User: I'm looking at an 85-residue minibinder against Transfer Agent from Robiginitomaculum sp. The target chain, possibly one domain of the protein, is: MSTINRPRGETGLCINGKTYALCLTLGALAQIETVLETSSLDDLSARLRQLRAADVLMVLEALLMGGGNPLSEAELQAANIDPAQTASAIAQAFSSAMKDI
The binder we start from is: MSLRDALRALRRVFRAARSRSDPSFGEALEILLRLAERAAERLERAEERGDGESDSRLERFARFAVFIAFAIASYNVRVVRERSR

Co-folded model of the target and the binder:
């Protein structure tokens, strides 16, 4: 079992029976920016109309990289991940990052 | 679309998703909505003071929180529809 370092801002998510650390580091944030391709509020409006389930997996991939144990998109697409736990873990990672902002 | 317009749209999506979701989804969406609202409030106060330079990270955070909340809500709707078939 991975040890989650909560003071560092890590949160845990169980993927295929293993707990992985998620962390919204500056690198993770930069990767999410690239995926979203948004630099303005006008771009955000257009992007929101094209939301896909794959967008959640790309965000999760970035957070896993920030947590130090990255999984590829292919591994995530094949993985057994509970959707509710995924949403909760992502929200907690953002909540932890917000405290430092 | 302004950040406030996006937040208004998100509240509508959240309300719909909450009525059809696992409570854990509802909690996650609520957390992200509150984070986006706090970030938007801080951006407005910074604009009033003329402190826009230091807020680029906060603006990105607010946009990402809104976008991810929408993505999670869309993902939840898809999962619920698949189970109903």
């Amino acid at each position: 079992m991975s040890t989650i370092n909560r003071p560092r801002g890590e949160t845990g998510l169980c993927i295929n029976g293993k707990t992985y650390a998620l962390c919204l580091t500056l690198g993770a944030l930069a990767q999410i920016e690239t995926v979203l391709e948004t630099s303005s509020l006008d771009d955000l409006s257009a992007r929101l109309r094209q939301l896909r389930a794959a967008d959640v997996l790309m965000v999760l991939e970035a957070l896993l990289m920030g947590g130090g144990n990255p999984l590829s998109e292919a591994e995530l697409q094949a993985a057994n991940i509970d959707p509710a736990q995924t949403a909760s873990a992502i929200a907690q990672a953002f909540s932890s990052a917000m405290k430092d902002i | 679309m302004s950040l406030r317009d996006a937040l208004r749209a998100l509240r509508r999506v959240f309300r719909a998703a909450r009525s059809r979701s696992d409570p854990s989804f509802g909690e996650a969406l609520e957390i992200l909505l509150r984070l986006a609202e706090r970030a938007a409030e801080r951006l407005e106060r910074a604009e009033e003071r003329g402190d826009g330079e230091s807020d680029s990270r906060l603006e990105r955070f607010a946009r990402f929180a809104v976008f991810i909340a929408f993505a999670i809500a869309s993902y939840n709707v898809r999962v619920v529809r698949e189970r109903s078939r």
What does the site look like?

Model: It is mostly helical and greasy. Target leucines such as L29, L36, L44 and L51 line one part, while A84, A87, A91, F94 and M98 line another. Charge is sparse: E33, D42, D55 and D100 are acidic, R47 and R52 basic. The binder's helix 2 lies mainly against the A84 to M98 stretch, and its helix 3 reaches both parts. Everything here, complexes and verdicts on binding alike, is inferred from predicted structures; nobody has measured any of it.

User: Start with F64→L. F64 is in the binder's helix 3, against target L29, E33, L36 and F94. Is that swap something I'd regret ordering, binding-wise?

Model: No, it is predicted to improve binding, and by a lot. L64 keeps L29, E33 and F94, drops L36, and adds I32 and T38. Leucine is still greasy but smaller than phenylalanine, which may suit this pocket better. F64→L goes into the incumbent.

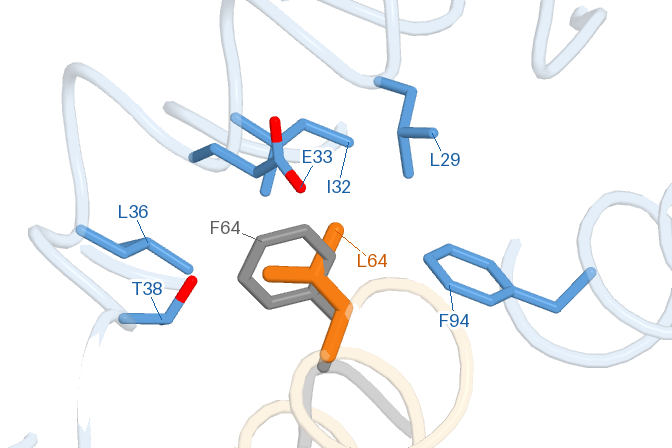
F64→L beside target residues L29, I32, E33, L36, T38 and F94, with the old side chain gray, the new one orange and the target blue. In every panel, a dashed line is a polar contact in that particular model; only those that persist from model to model count as bonds in the text.

User: Next, R63→N, one position earlier. R63 lies along target T38, S39 and L41. Up, down or flat: how does this swap affect predicted binding?

Model: Flat. N63 keeps only L41, as expected of a shorter side chain. Elsewhere, the binder's Y75 gains V56 and its V79 gains P83, which may offset the loss. The incumbent stays as it was, with R63.

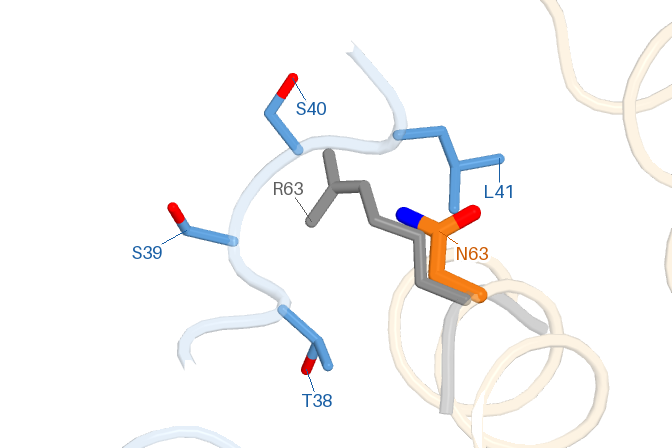
R63→N beside target residues T38, S39, S40 and L41.

User: Now A28→Y in helix 2. A28 is a small residue resting on target A87. Is predicted binding preserved in that variant?

Model: No, it's sharply reduced. The model can't settle on a reliable placement for this variant, so there are no new contacts to interpret. A plausible cause is size: tyrosine is far bulkier than alanine, and A28 sits directly against the target. A28 stays.

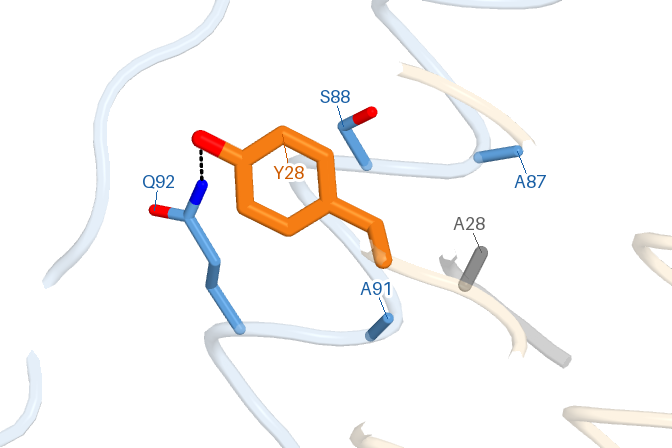
A28→Y beside target residues A87, S88, A91 and Q92.

User: What about S74→R, in helix 3? S74 has no lasting contact with the target. Would I regret ordering it, binding-wise?

Model: Not on these predictions: binding is expected to improve, by a clear margin though not a huge one. R74 now lies against L51, and its side chain hydrogen-bonds to that residue's backbone. The likely reason is reach, since arginine is long and polar where serine is short. Binder residues R42 and V79 also gain contacts, with M98 and P83. The incumbent now carries F64→L and S74→R.

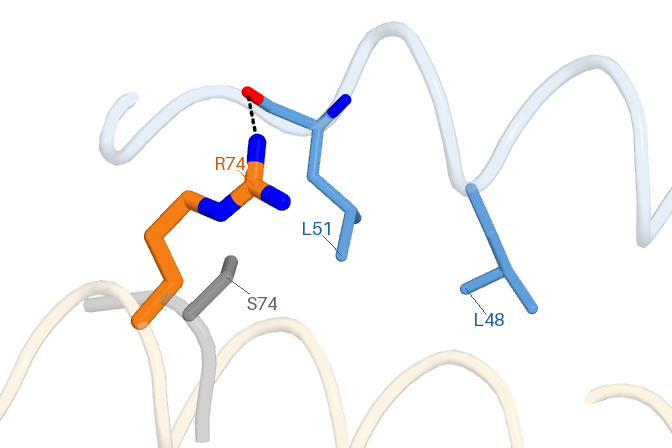
S74→R beside target residues L48 and L51.

User: Try A65→S on that, also in helix 3. A65 just grazes target F94. Up, down or flat?

Model: Down, in the predictions, by a moderate step. S65 grazes F94 much as alanine did, so its own contacts don't explain the drop. Putting a polar hydroxyl near a greasy ring may cost something. Elsewhere, the binder's F61 gains A97 while its R38 loses M98. A65 stays.

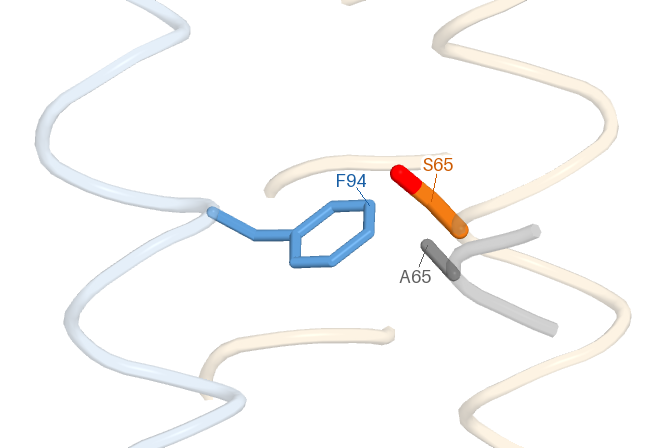
A65→S beside target residue F94.

User: F61→Y, then. F61 is a large helix 3 contact, touching target L24, F94, M98 and I101. Is predicted binding preserved?

Model: Yes, essentially. Y61 keeps L24, M98 and I101, and trades F94 for L29 and A97. Tyrosine retains the aromatic ring, which probably explains why so little changes, even though binder residues M1, L3 and R38 each lose a contact. The incumbent keeps F61.

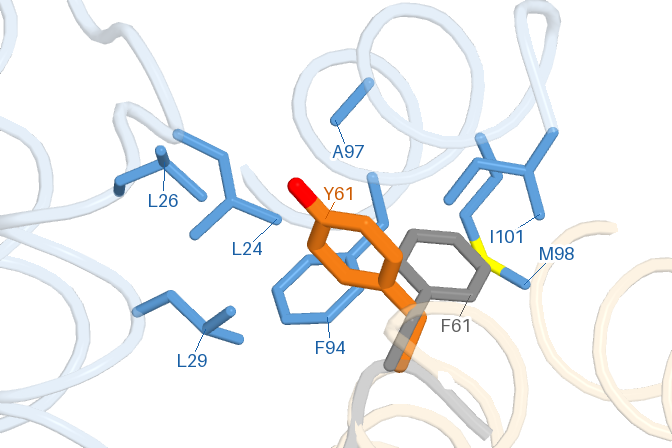
F61→Y beside target residues L24, L26, L29, F94, A97, M98 and I101.

User: Here's a pair in helix 2: F25→N with R38→I. F25 covers target P83, A84 and A87, and R38 touches M98. Is the pair something I'd regret ordering?

Model: Probably; predicted binding gets worse. N25 is left with a faint touch on A87, while I38 still reaches M98. Losing a large greasy side chain for a small polar one is the likelier cost, but the swaps come together, so neither can be blamed for certain. Both are dropped.

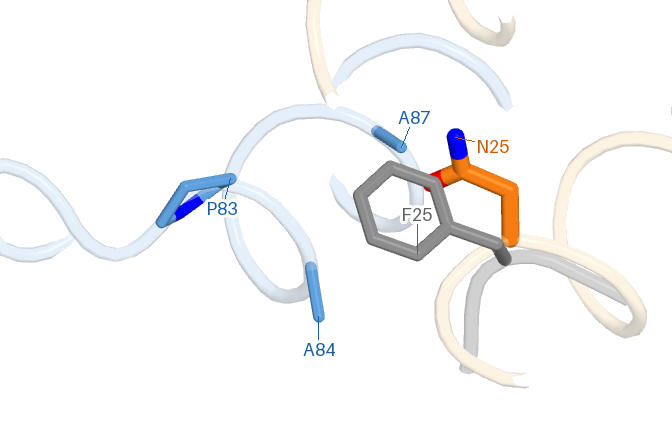
F25→N beside target residues P83, A84 and A87.

User: Back to position 64, with L64→V. In the incumbent, L64 touches target L29, I32, E33 and F94. Up, down or flat?

Model: Flat, as modelled. V64 keeps all four and adds T38. Valine is also a compact, greasy side chain, so it seems to do much the same job as leucine. The incumbent keeps L64.

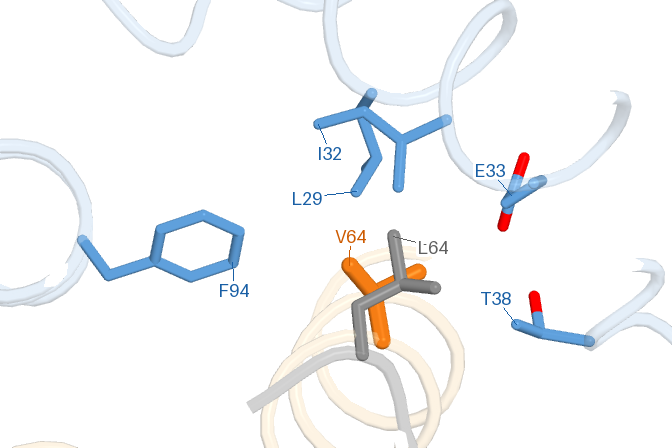
L64→V beside target residues L29, I32, E33, T38 and F94.

User: Another helix 3 pair: L58→P and I72→L. L58 lies against target I101, and I72 against A87. Is predicted binding preserved?

Model: No, it's greatly reduced. P58 loses its hold on the target, whereas L72 keeps A87 and adds I90 and A91. Proline is a poor fit within a helix, so it is the natural suspect, but nothing here tests either swap alone. The incumbent is unchanged.

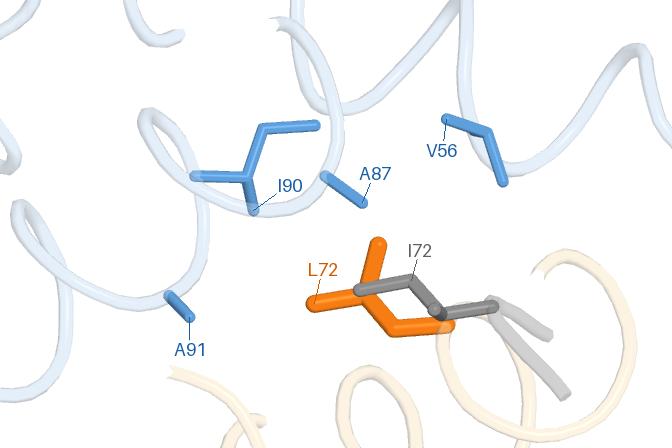
I72→L beside target residues V56, A87, I90 and A91.

User: How about R78→V, further along helix 3? R78 only brushes target L51 and A53. Would I regret ordering it, binding-wise?

Model: Not really; predicted binding is unchanged. V78 sits more firmly on A53, a reasonable match of greasy with greasy. Other contacts shift in both directions, including the loss of the hydrogen bond from R63's side chain to the backbone of S39. R78 stays.

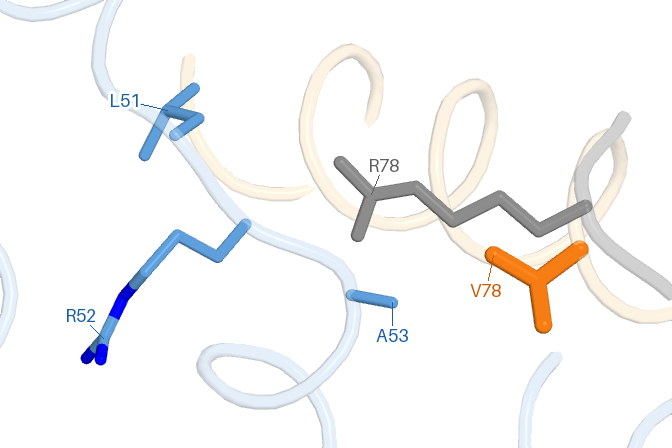
R78→V beside target residues L51, R52 and A53.

User: Position 65 again, this time A65→M. The alanine still only skims target F94. Up, down or flat?

Model: Down, by prediction, and again by a moderate step. M65 does make a fuller contact with F94, so more local contact isn't enough. Methionine's extra bulk may be unwelcome here. The binder also loses the hydrogen bond from M1's backbone to D42, and L3's contact with L41. A65 stays.

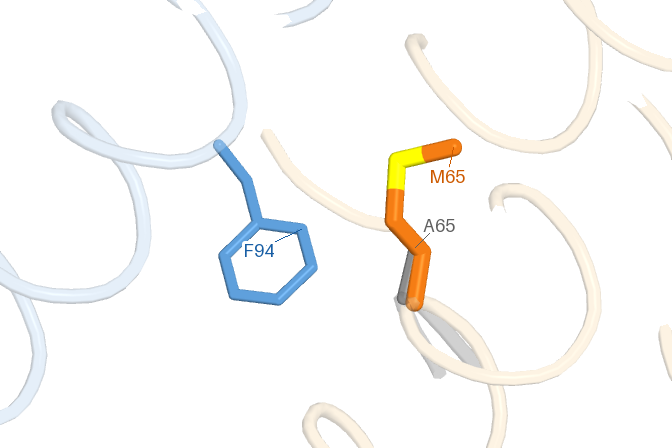
A65→M beside target residue F94.

User: Next, A6→L with I68→A. A6, in helix 1, has no lasting contact with the target; I68, in helix 3, lies against V59 and F94. Is predicted binding preserved?

Model: Preserved and much improved. L6 now reaches L44, adding a greasy contact from helix 1. A68 gives up V59 but keeps F94, and its neighbour A65 now rests on F94 more fully. Leucine's added reach is a plausible contributor, but the pair can't be split on this evidence. Both swaps join F64→L and S74→R in the incumbent.

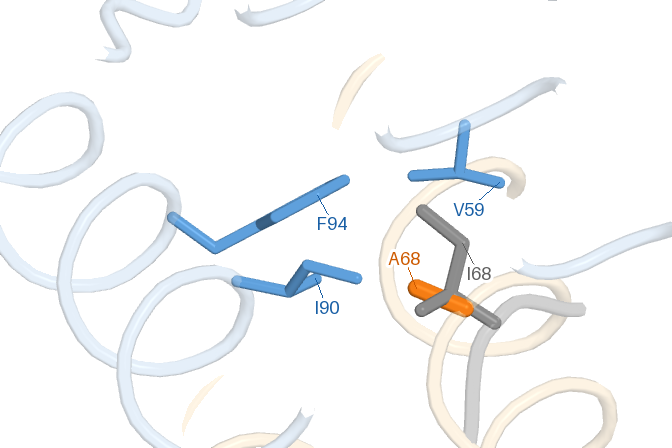
I68→A beside target residues V59, I90 and F94.

User: L3→V, in helix 1, on that new incumbent. L3 sits against target L41. Would I regret ordering it?

Model: Probably; binding is predicted to get worse, moderately. V3 still touches L41, so the loss isn't visible at the position itself. Valine is shorter, which may weaken the fit, and L6 loses L44 while R63's side chain loses its hydrogen bonds to the backbones of T38 and S39. L3 stays.

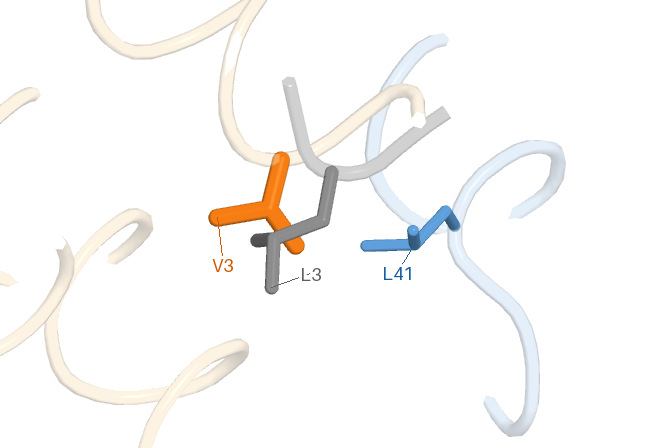
L3→V beside target residue L41.

User: Now S24→E, at the start of helix 2, together with F61→Y. S24 touches target A84; F61 touches L24, F94, A97, M98 and I101. Up, down or flat?

Model: Flat in the predictions. E24 stays on A84, though its negative charge is near the target's D82, which is hardly ideal. Y61 keeps L24, A97 and M98, gains L29, and loses F94 and I101. As before, keeping an aromatic ring at 61 seems to be enough. Neither swap is adopted.

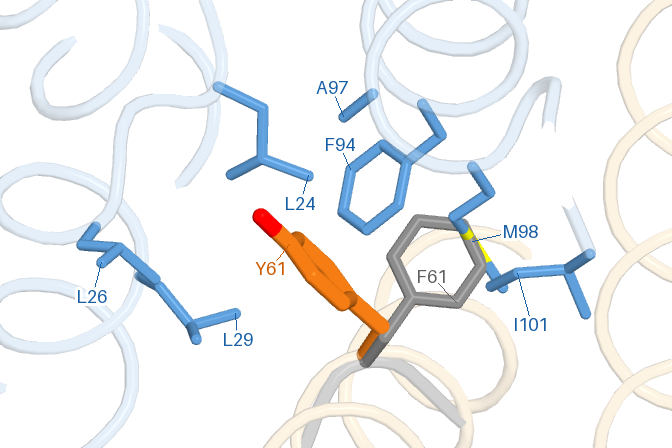
F61→Y beside target residues L24, L26, L29, F94, A97, M98 and I101, in the pair with S24→E.

User: And A69→G with N76→Y, both in helix 3? Neither original residue has a lasting contact with the target. Is predicted binding preserved?

Model: Yes, essentially preserved. G69 and Y76 don't settle against the target either, which fits the lack of change. The incumbent keeps A69 and N76.

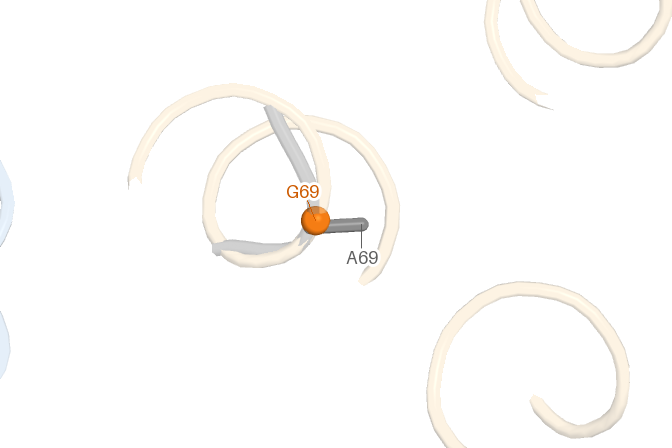
A69→G, with no target residue close enough to be drawn.

User: Take S24→E by itself, then. S24 rests on target A84. Is it something I'd regret ordering, binding-wise?

Model: Not really; predicted binding is unchanged. E24 still touches A84 and again lies near D82. Like charges repel, but any penalty seems too small to show. S24 stays.

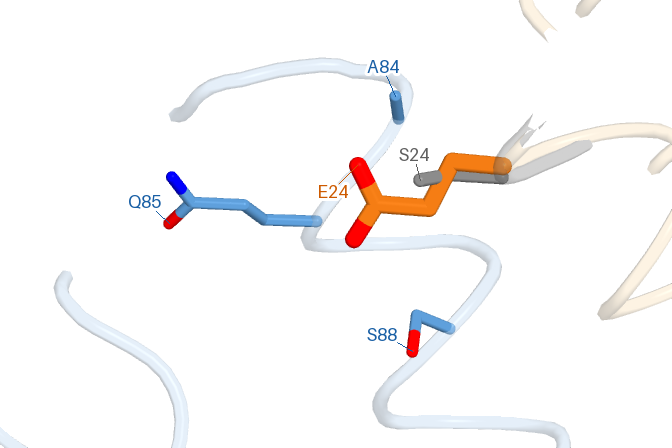
S24→E alone, beside target residues A84, Q85 and S88.

User: What if S24→E comes with R78→S? S24 touches target A84, and R78 touches A53. Up, down or flat?

Model: Flat, as computed. E24 holds A84 and adds S88, still near D82, while S78 is reduced to a light touch on A53. Serine is much shorter than arginine, so the weaker contact makes sense; it just doesn't appear to matter much. The incumbent is unchanged.

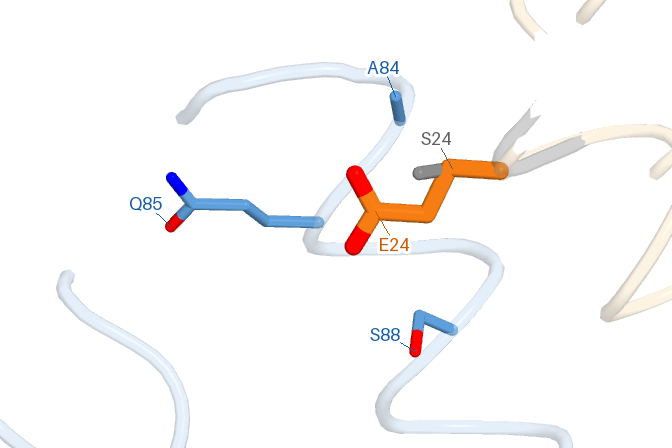
S24→E beside target residues A84, Q85 and S88, in the pair with R78→S.

User: And V80→M, near the end of helix 3? V80 makes no lasting contact with the target. Is predicted binding preserved?

Model: Yes, essentially preserved. M80 finds no lasting contact either, so one greasy residue replaces another away from the interface. V80 stays.

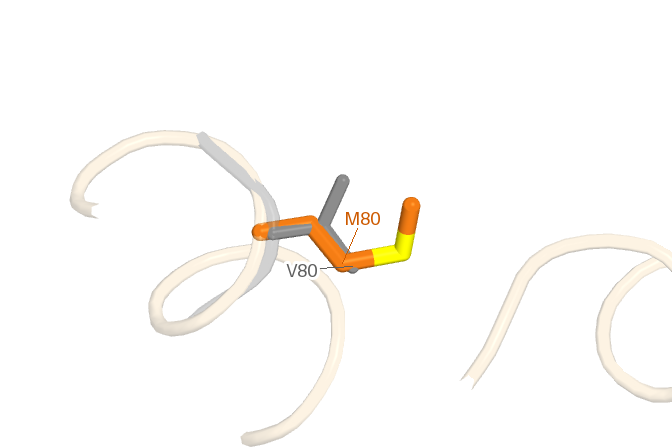
V80→M, with no target residue close enough to be drawn.

User: So which design comes out on top, and what does it carry?

Model: The best is the incumbent with A6→L, F64→L, I68→A and S74→R, predicted to bind far better than the starting design. Its sequence is: MSLRDLLRALRRVFRAARSRSDPSFGEALEILLRLAERAAERLERAEERGDGESDSRLERFARLAVFAAFAIARYNVRVVRERSR

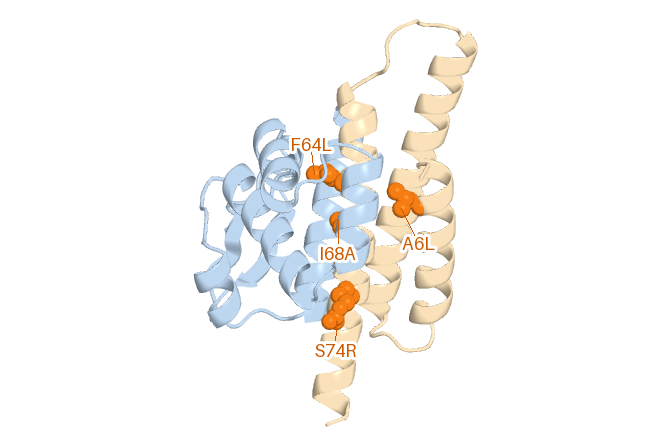
The whole final complex, with the target pale blue, the binder pale orange and the side chains that differ from the start shown as orange spheres.

User: What does this target want from a binder, then?

Model: The predictions favor a greasy core with a few well-placed polar contacts at its margins.

In helix 3, position 64 favors a compact greasy side chain against L29, I32, E33 and F94: leucine is predicted to do far better than phenylalanine, and valine about as well as leucine. Position 61 wants an aromatic ring, with phenylalanine and tyrosine about equal. Position 65, beside F94, favors alanine; both the polar serine and the bulkier methionine are predicted to cost binding.

In helix 2, keep position 28 small against A87, since tyrosine there is predicted to be very costly. F25 looks worth keeping over P83, A84 and A87, though its replacement was only judged alongside R38→I. In helix 1, leucine is favored over valine at position 3, against L41. Leucine at 6, reaching L44, and alanine at 68 are favored as a pair, with the credit unassigned.

For polar contacts, arginine at 74 is favored over serine, near L51. In the final model, R60 and R63 both form salt bridges with E33, but asparagine at 63 scarcely changed the prediction in an earlier incumbent, so that arginine may not be essential.

Positions 24 and 78 tolerate quite different side chains, and 69, 76 and 80 lie away from the contacts, so swaps there promise little. Avoid bulk where a small residue meets the target, and be wary of proline at 58: it came with I72→L in a variant predicted to bind far worse, so the suspicion is reasonable but unproven.